User: The target is a flagellar motor switch protein FliG C-terminal domain-containing protein from Nostocales: MVDSELLIGLSLDELGALAESALSPKNQKALDDLLIKNSANLLSNEETETLDTILAQVDQINIIKTRARYTLNIFQNKQQIA

The starting antibody Fv, numbered sequentially along each chain, is: VH: EVQLQQSGPELVKPGASVKMSCKASGYTFTTYAMHWVKQKPGQGLEWIGYIYPQLNLIKYNEKFKGKATLTSDKSSSTAYMELSSLTSEDSAVYYCARRPPVFYWGQGTLVTVSA VL: DIVMTQSPATLSVTPGDRVSLSCRASQSIGNYLHWYRQKSHESPRLLIKYASELESGIPSRFSGSGSGSDFTLSINSVEPEDVGVYYCQNFKRTPLTFGSGTKLEIK

Predicted starting complex, target first:
């Protein structure tokens, strides 16, 4: 079975960079502001859609980070064995 | 491997409350949202809401506001859902599911509301 | 809310048949659609993600097509193990919504 969680074709340096990926400063600020409004039950419908959009980006970044860390762990173990 | 282990079946009386659990393993619990889904016997699926522990964010389907309360315990990697003021309409299997990219489902918790 | 409409409600087939299940969204959802199969007394199982991507471990007889508001799940040669209820799911935006399901039966 092919391990579909591996990020094939990237160097250890690039995998390291991906493992430290973050939301852009602009979107992080927008997220922080929306989370405060959400906790106060003050979101408009438009702001709720914006929050959903930003959360989709957070989700994609978290997937990439998890796969990069997983791939690094596999490559580092393989490199030590070889 | 992602695994979601849900608490056992509940037989409860109308008007009572029930709190069920979903224990996660095989991933970093706080990094992903935990969703809850209702399925009445022989019927389709309804999304209840999610809790996103990393963000201290809870979102409900409007239909379930006031009925369901979502919480989590980060130290035990466990999500909880409490259903209040139970009626026969609440008799269902309740699933937890981790997303993204797709739902990874628990085995379900059967709740039966009976006089 | 995005309403997901599935047809037919029930589909009775003979093993080896080619079948197509329809799912329509009330608004465009791009390719933000998943397909699941639920067997009796089991949790739903993902088959197709993002309208057309086959999930790892799912047999190649399953395929998905469509985008926007009209989607199709196809099984090119039905096997007895394919009995169950098939659901499509909107994941474009909350509230996340499911179709009412198509029950696949063997004659």
């Amino acid at each position: 079975m092919v391990d579909s969680e591996l990020l094939i074709g990237l160097s250890l340096d690039e995998l390291g960079a991906l493992a430290e990926s973050a939301l852009s400063p602009k979107n992080q600020k927008a997220l922080d502001d929306l989370l405060i409004k959400n906790s106060a039950n003050l979101l408009s419908n438009e702001e709720t859609e914006t929050l959903d959009t930003i959360l989709a980006q957070v989700d994609q970044i978290n997937i990439i980070k998890t796969r990069a860390r997983y791939t690094l762990n596999i490559f580092q173990n393989k490199q030590q064995i070889a | 491997e992602v695994q979601l282990q849900q608490s056992g079946p509940e037989l409860v009386k109308p008007g009572a409350s029930v709190k069920m659990s979903c224990k996660a393993s095989g991933y970093t619990f706080t990094t992903y949202a935990m969703h809850w889904v209702k399925q009445k016997p022989g019927q389709g699926l309804e999304w209840i809401g999610y809790i996103y522990p990393q963000l201290n964010l809870i979102k409900y389907n409007e239909k379930f506001k006031g009925k369901a309360t979502l919480t989590s315990d980060k130290s035990s990697s466990t999500a909880y859902m409490e259903l209040s003021s139970l009626t026969s309409e609440d008799s269902a299997v309740y699933y937890c599911a981790r997303r993204p990219p797709v739902f990874y489902w628990g085995q379900g918790t059967l709740v039966t509301v009976s006089a | 809310d995005i309403v997901m409409t599935q047809s037919p409600a029930t589909l009775s087939v003979t093993p080896g048949d080619r079948v197509s299940l329809s799912c329509r969204a009330s608004q465009s959802i791009g390719n933000y659609l998943h397909w699941y199969r639920q067997k009796s007394h089991e949790s739903p199982r993902l088959l197709i993600k993002y309208a057309s991507e086959l999930e790892s471990g799912i047999p190649s007889r399953f395929s998905g097509s469509g985008s926007g508001s009209d989607f199709t799940l196809s099984i090119n040669s039905v096997e007895p193990e394919d009995v169950g209820v098939y659901y499509c799911q909107n994941f474009k935006r909350t509230p996340l919504t499911f179709g009412s399901g198509t029950k696949l039966e063997i004659k």

Advisor: All structures and binding effects here are computed estimates, untested by experiment.

User: What happens with leucine in place of heavy Gln54 and threonine in place of light Ser56?

Advisor: Predicted affinity decreases, so the starting Fv remains the working design. Heavy Gln54 only grazes target Asn62, and light Ser56 has no consistent contact. The variant cannot be placed reliably, and those sparse contacts do not explain the loss.

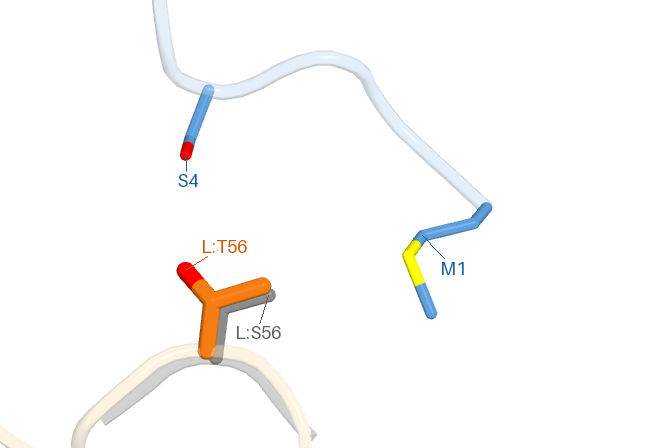
Threonine (orange, new) in place of light Ser56 (gray, old), overlaid on the earlier pose, with target Met1 and Ser4 (blue). These views use one predicted model apiece and draw its polar contacts as dashes; the discussion ignores those that don't recur across predictions.

User: And asparagine in place of heavy Tyr32, leucine in place of heavy Pro101 and tyrosine in place of light Thr94?

Advisor: This step decreases predicted affinity. Originally, heavy Tyr32 and light Thr94 hydrogen-bond to target Thr66 and Asp52 respectively, while heavy Pro101 rests against target Ile63. Those interactions may be disrupted, though the new pose is uncertain.

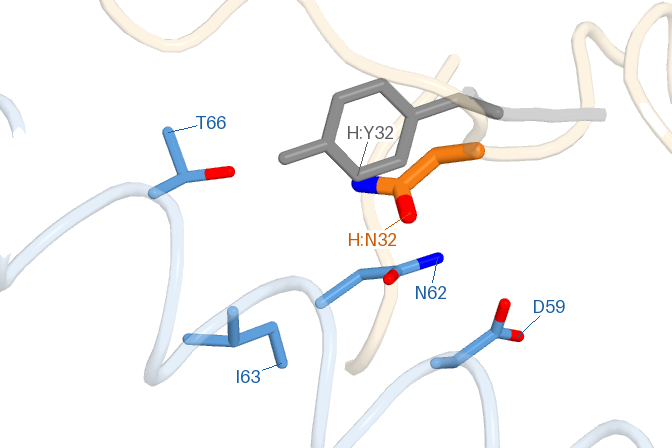
Asparagine in place of heavy Tyr32, with target Asn62 and Thr66.

User: Tyrosine in place of heavy Leu55, with serine in place of light Arg93?

Advisor: Predicted affinity is essentially unchanged, and neither is kept. Where leucine meets target Leu35, tyrosine also reaches target Leu31, Leu55 and Val58. Serine loses arginine's faint contact with target Glu49 and Asp52.

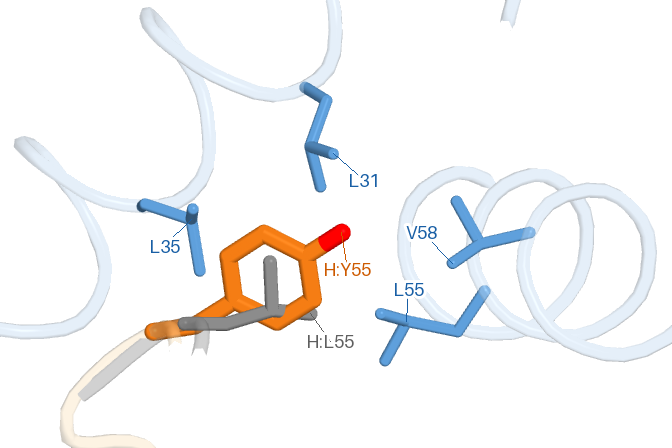
Tyrosine in place of heavy Leu55, with target Leu31, Leu35, Leu55 and Val58.

User: Tyrosine in place of heavy Thr31 and threonine in place of heavy Tyr32?

Advisor: Predicted affinity holds about level, so the working design stands. Heavy position 31 keeps its hydrogen bond to target Asn62, which uses the binder's backbone. Heavy position 32 loses its bond to target Thr66, suggesting that bond is dispensable.

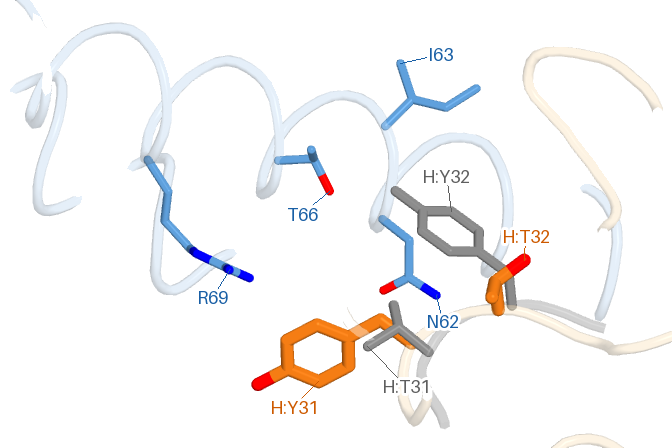
Tyrosine and threonine at heavy positions 31 and 32, with target Asn62 and Thr66.

User: What about arginine in place of heavy Gln54, glycine in place of heavy Pro101 and serine in place of light Thr94?

Advisor: Together they decrease predicted affinity. Glycine lacks the ring that meets target Ile63, while serine could in principle still bond to target Asp52. Without a dependable pose, the cause stays open.

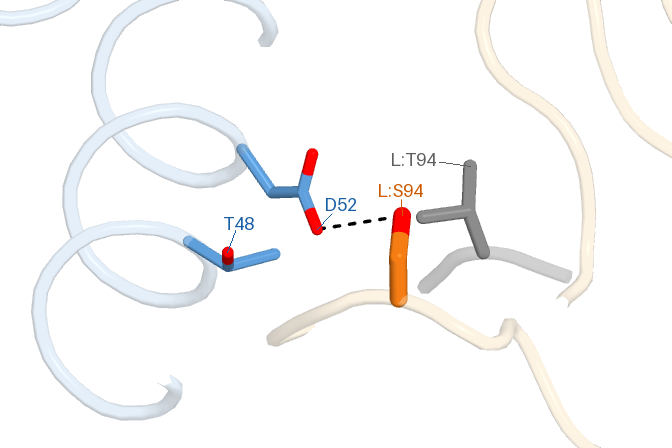
Serine in place of light Thr94, with target Thr48 and Asp52.

User: Asparagine in place of heavy Tyr52 and proline in place of heavy Leu57?

Advisor: Predicted affinity decreases sharply, leaving no clear binding geometry. The tyrosine contacts target Leu55 and hydrogen-bonds to target Asp59; the leucine lies against target Leu35, Asn38 and Leu55. The smaller replacements probably cover this largely hydrophobic helical surface poorly.

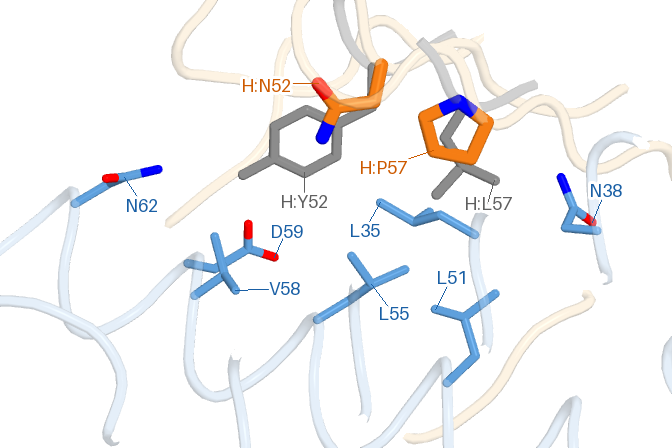
Asparagine and proline at heavy positions 52 and 57, overlaid on the earlier pose, with target Leu35, Leu55 and Asp59.

User: Phenylalanine in place of both heavy Tyr52 and heavy Leu57?

Advisor: There is a large decrease in predicted affinity, with no trustworthy pose. Phenylalanine lacks tyrosine's hydroxyl for bonding to target Asp59 and is bulkier than leucine. Hydrophobicity alone seems insufficient.

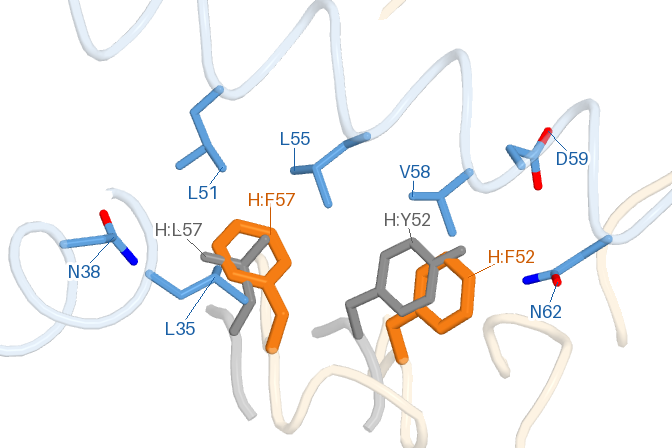
Phenylalanine at heavy positions 52 and 57, with target Leu35, Leu55 and Asp59.

User: Serine in place of heavy Thr31, lysine in place of heavy Tyr32 and phenylalanine in place of heavy Tyr52?

Advisor: Predicted affinity decreases greatly. The original residues hydrogen-bond to target Asn62, Thr66 and Asp59 respectively, so this step alters several contacts along one helix. The variant's own contacts are unresolved.

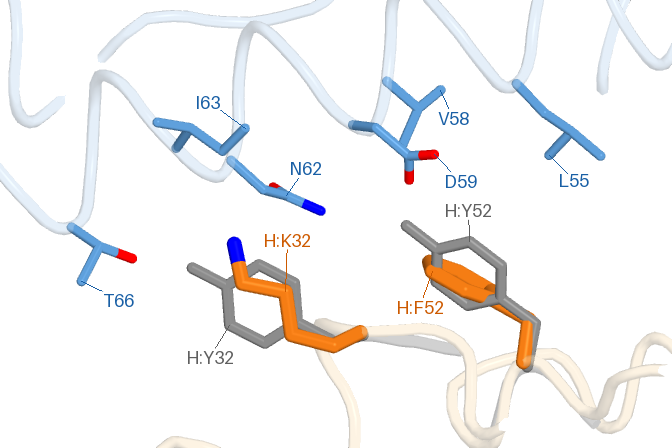
Lysine and phenylalanine at heavy positions 32 and 52, overlaid on the earlier pose, with target Asp59 and Thr66.

User: How about tryptophan in place of heavy Leu57 and phenylalanine in place of heavy Pro101?

Advisor: The pair strongly decreases predicted affinity. Large rings may not fit where leucine meets target Leu35 and Leu55 and proline meets target Ile63, but the pose is too uncertain to tell.

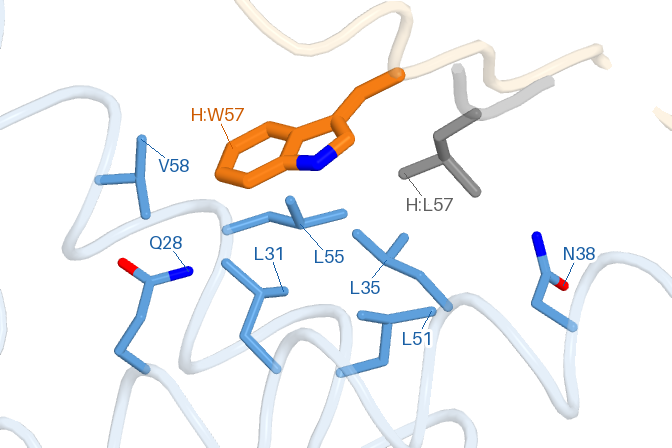
Tryptophan in place of heavy Leu57, with target Leu35, Asn38 and Leu55.

User: Valine in place of heavy Leu55, lysine in place of heavy Pro100 and lysine in place of light Arg93?

Advisor: Predicted affinity decreases steeply. Beforehand, the leucine contacts target Leu35, and the proline target Asp59 and Ile63. No reliable arrangement emerges afterward, and no single mutation can be blamed.

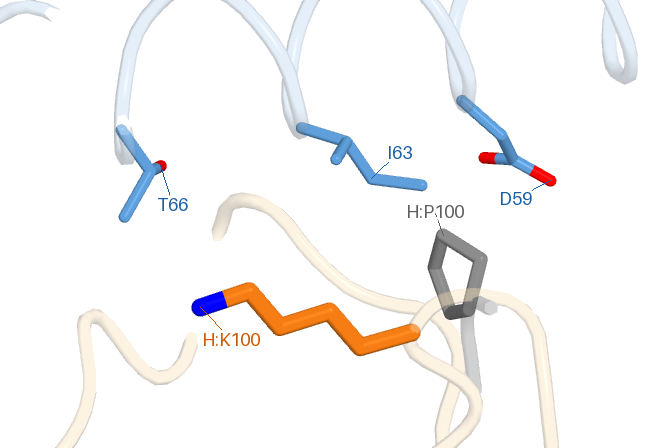
Lysine in place of heavy Pro100, overlaid on the earlier pose, with target Asp59 and Ile63.

User: Tryptophan in place of heavy Tyr52 and arginine in place of heavy Pro100?

Advisor: Predicted affinity increases, and both enter the working design. Tryptophan gives up the hydrogen bond to target Asp59 but spreads across target Leu55, Val58 and Asp59. Arginine keeps contact with target Ile63 and forms a salt bridge to Glu5 in a target loop. Heavy Tyr32 also gains a hydrogen bond to the backbone of target Asn62. Broader packing and charge pairing may both contribute.

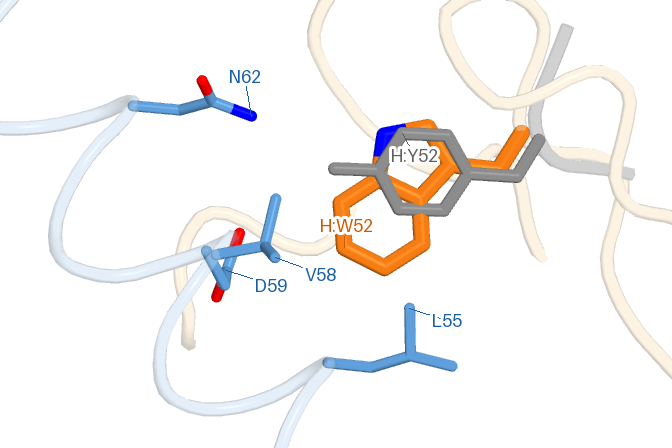
Tryptophan in place of heavy Tyr52, with target Leu55, Val58 and Asp59.

User: Isoleucine in place of heavy Trp52, threonine in place of heavy Gln54 and histidine in place of heavy Pro101?

Advisor: Predicted affinity decreases sharply, and the placement becomes doubtful. Isoleucine lacks tryptophan's broad face, and threonine may be too short for the hydrogen bond that glutamine now makes to target Asn62.

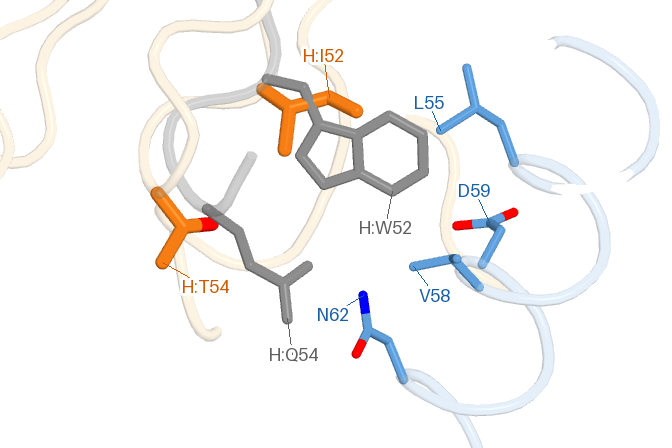
Isoleucine and threonine at heavy positions 52 and 54, overlaid on the earlier pose, with target Val58 and Asn62.

User: Phenylalanine in place of both heavy Tyr32 and heavy Ile58, with histidine in place of heavy Pro101?

Advisor: This step increases predicted affinity, and all three are carried forward. Heavy Phe32 sheds tyrosine's hydrogen bonds and lies against target Asn62 and Ile63. Heavy positions 58 and 101, marginal contacts just before, make backbone hydrogen bonds to target Asn38 and Asp59 respectively. The histidine also meets target Gln60 and Ile63. Their contributions cannot be separated.

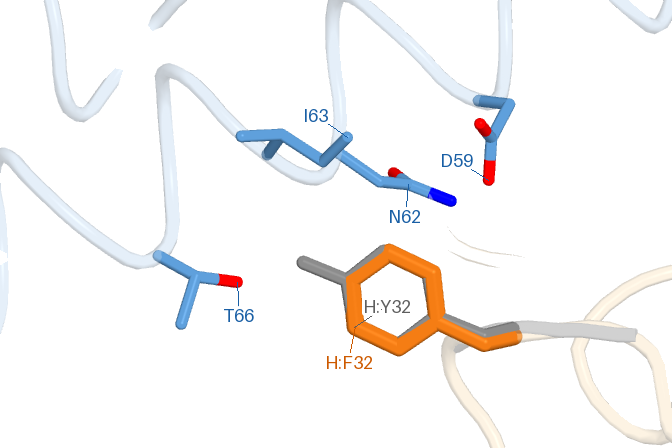
Phenylalanine in place of heavy Tyr32, with target Asn62, Ile63 and Thr66.

User: Threonine in place of heavy Trp52 and phenylalanine in place of heavy Leu57?

Advisor: A large decrease in predicted affinity follows. Both original residues press against target Leu55, so shrinking one and enlarging the other may spoil a shared fit. The new geometry is unclear.

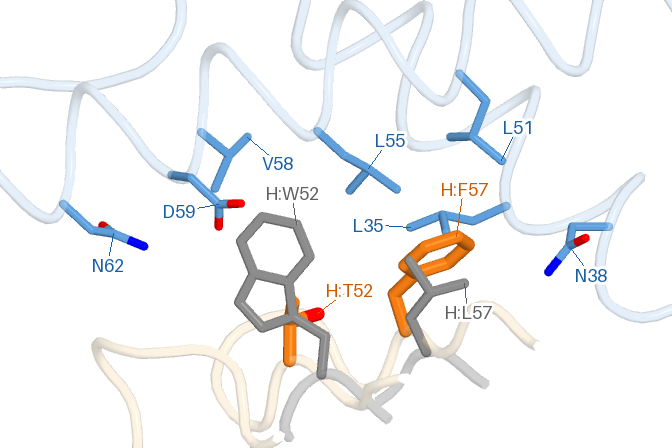
Threonine and phenylalanine at heavy positions 52 and 57, with target Leu35, Leu55 and Val58.

User: Phenylalanine in place of heavy Tyr50 and tyrosine in place of heavy Leu55?

Advisor: Predicted affinity decreases greatly. Heavy position 50 only brushes target Leu55 either way. The new tyrosine turns weak contacts into packing against target Leu31, Leu35 and Val58, and heavy Lys59 gains a salt bridge to target Asp52. These contacts do not explain the loss.

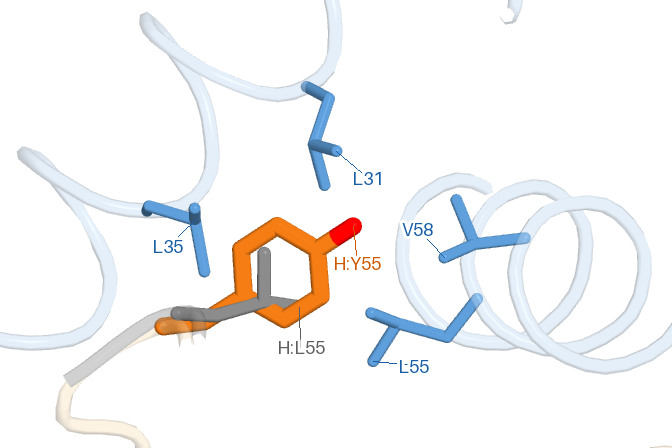
Tyrosine in place of heavy Leu55, with target Leu31, Leu35 and Val58.

User: Histidine in place of both heavy Phe32 and light Arg93, with methionine in place of heavy Trp52?

Advisor: These strongly decrease predicted affinity, leaving no credible pose. Light Arg93 now forms a salt bridge with target Glu49, which mostly neutral histidine would struggle to keep. The aromatic packing around target Val58 and Ile63 may also suffer.

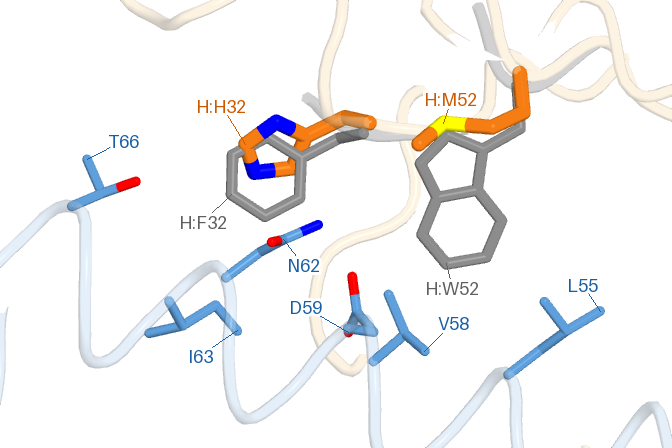
Histidine and methionine at heavy positions 32 and 52, overlaid on the earlier pose, with target Val58 and Ile63.

User: Isoleucine in place of heavy Phe58 and glycine in place of heavy His101?

Advisor: Predicted affinity increases, and the working design takes both. The restored isoleucine loses the backbone bond to target Asn38. Glycine keeps the backbone bond to target Asp59 but drops histidine's packing. Contacts alone do not account for the gain; glycine's flexibility might suit the loop now that heavy Arg100 precedes it.

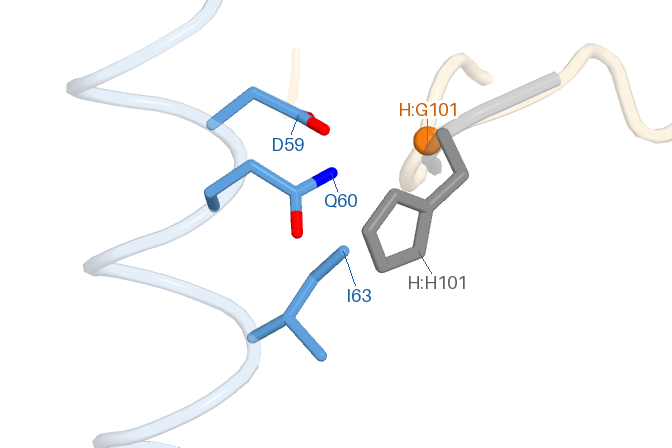
Glycine in place of heavy His101, with target Asp59, Gln60 and Ile63.

User: Asparagine in place of heavy Thr31 and leucine in place of heavy Phe32?

Advisor: Predicted affinity decreases steeply. Asparagine loses the backbone bond to target Asn62, and leucine merely skims target Asp59 and Asn62, without the ring's contact with target Ile63. Light Arg93 also loses its salt bridge, suggesting a wider shift.

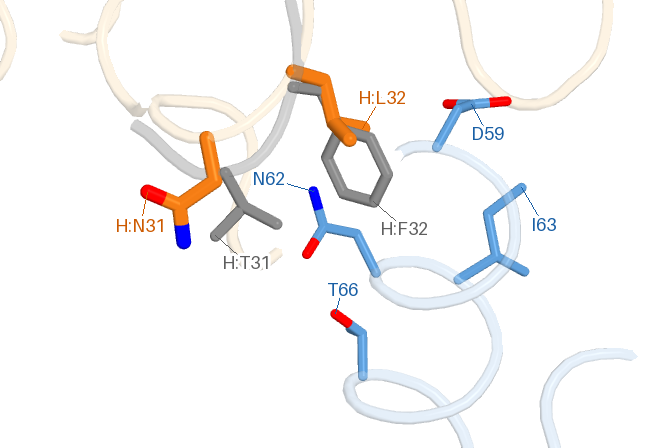
Asparagine and leucine at heavy positions 31 and 32, with target Asn62 and Ile63.

User: Which design is best overall, and what does this target want?

Advisor: The best carries heavy Phe32, Trp52, Arg100 and Gly101, with a confidently modeled interface and predicted affinity far above the start: VH: EVQLQQSGPELVKPGASVKMSCKASGYTFTTFAMHWVKQKPGQGLEWIGYIWPQLNLIKYNEKFKGKATLTSDKSSSTAYMELSSLTSEDSAVYYCARRRGVFYWGQGTLVTVSA VL: DIVMTQSPATLSVTPGDRVSLSCRASQSIGNYLHWYRQKSHESPRLLIKYASELESGIPSRFSGSGSGSDFTLSINSVEPEDVGVYYCQNFKRTPLTFGSGTKLEIK

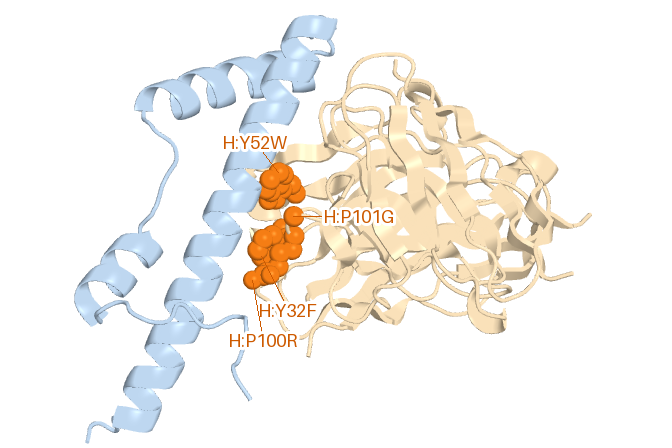
The final complex, with the target pale blue, the binder pale orange and the changed side chains as orange spheres.

The predictions favor hydrophobic coverage of the target's helical surface: tryptophan at heavy 52 over target Leu55 and Val58, leucine at heavy 57 against target Leu35 and Leu55, and phenylalanine at heavy 32 by target Ile63. They also favor arginines at heavy 100 and light 93, paired with target Glu5 and Glu49.

Hydrogen bonds complete the interface: heavy Thr31 and Gln54 to target Asn62, heavy framework Lys65 to target Asn41, light Thr94 to target Asp52, and heavy Gly101, needing no side chain, to target Asp59.

The predictions argue against anything smaller than tyrosine at heavy 52, proline or aromatics at heavy 57, and changing heavy Thr31 and Phe32 together. Every step combines mutations, so these preferences remain inferences.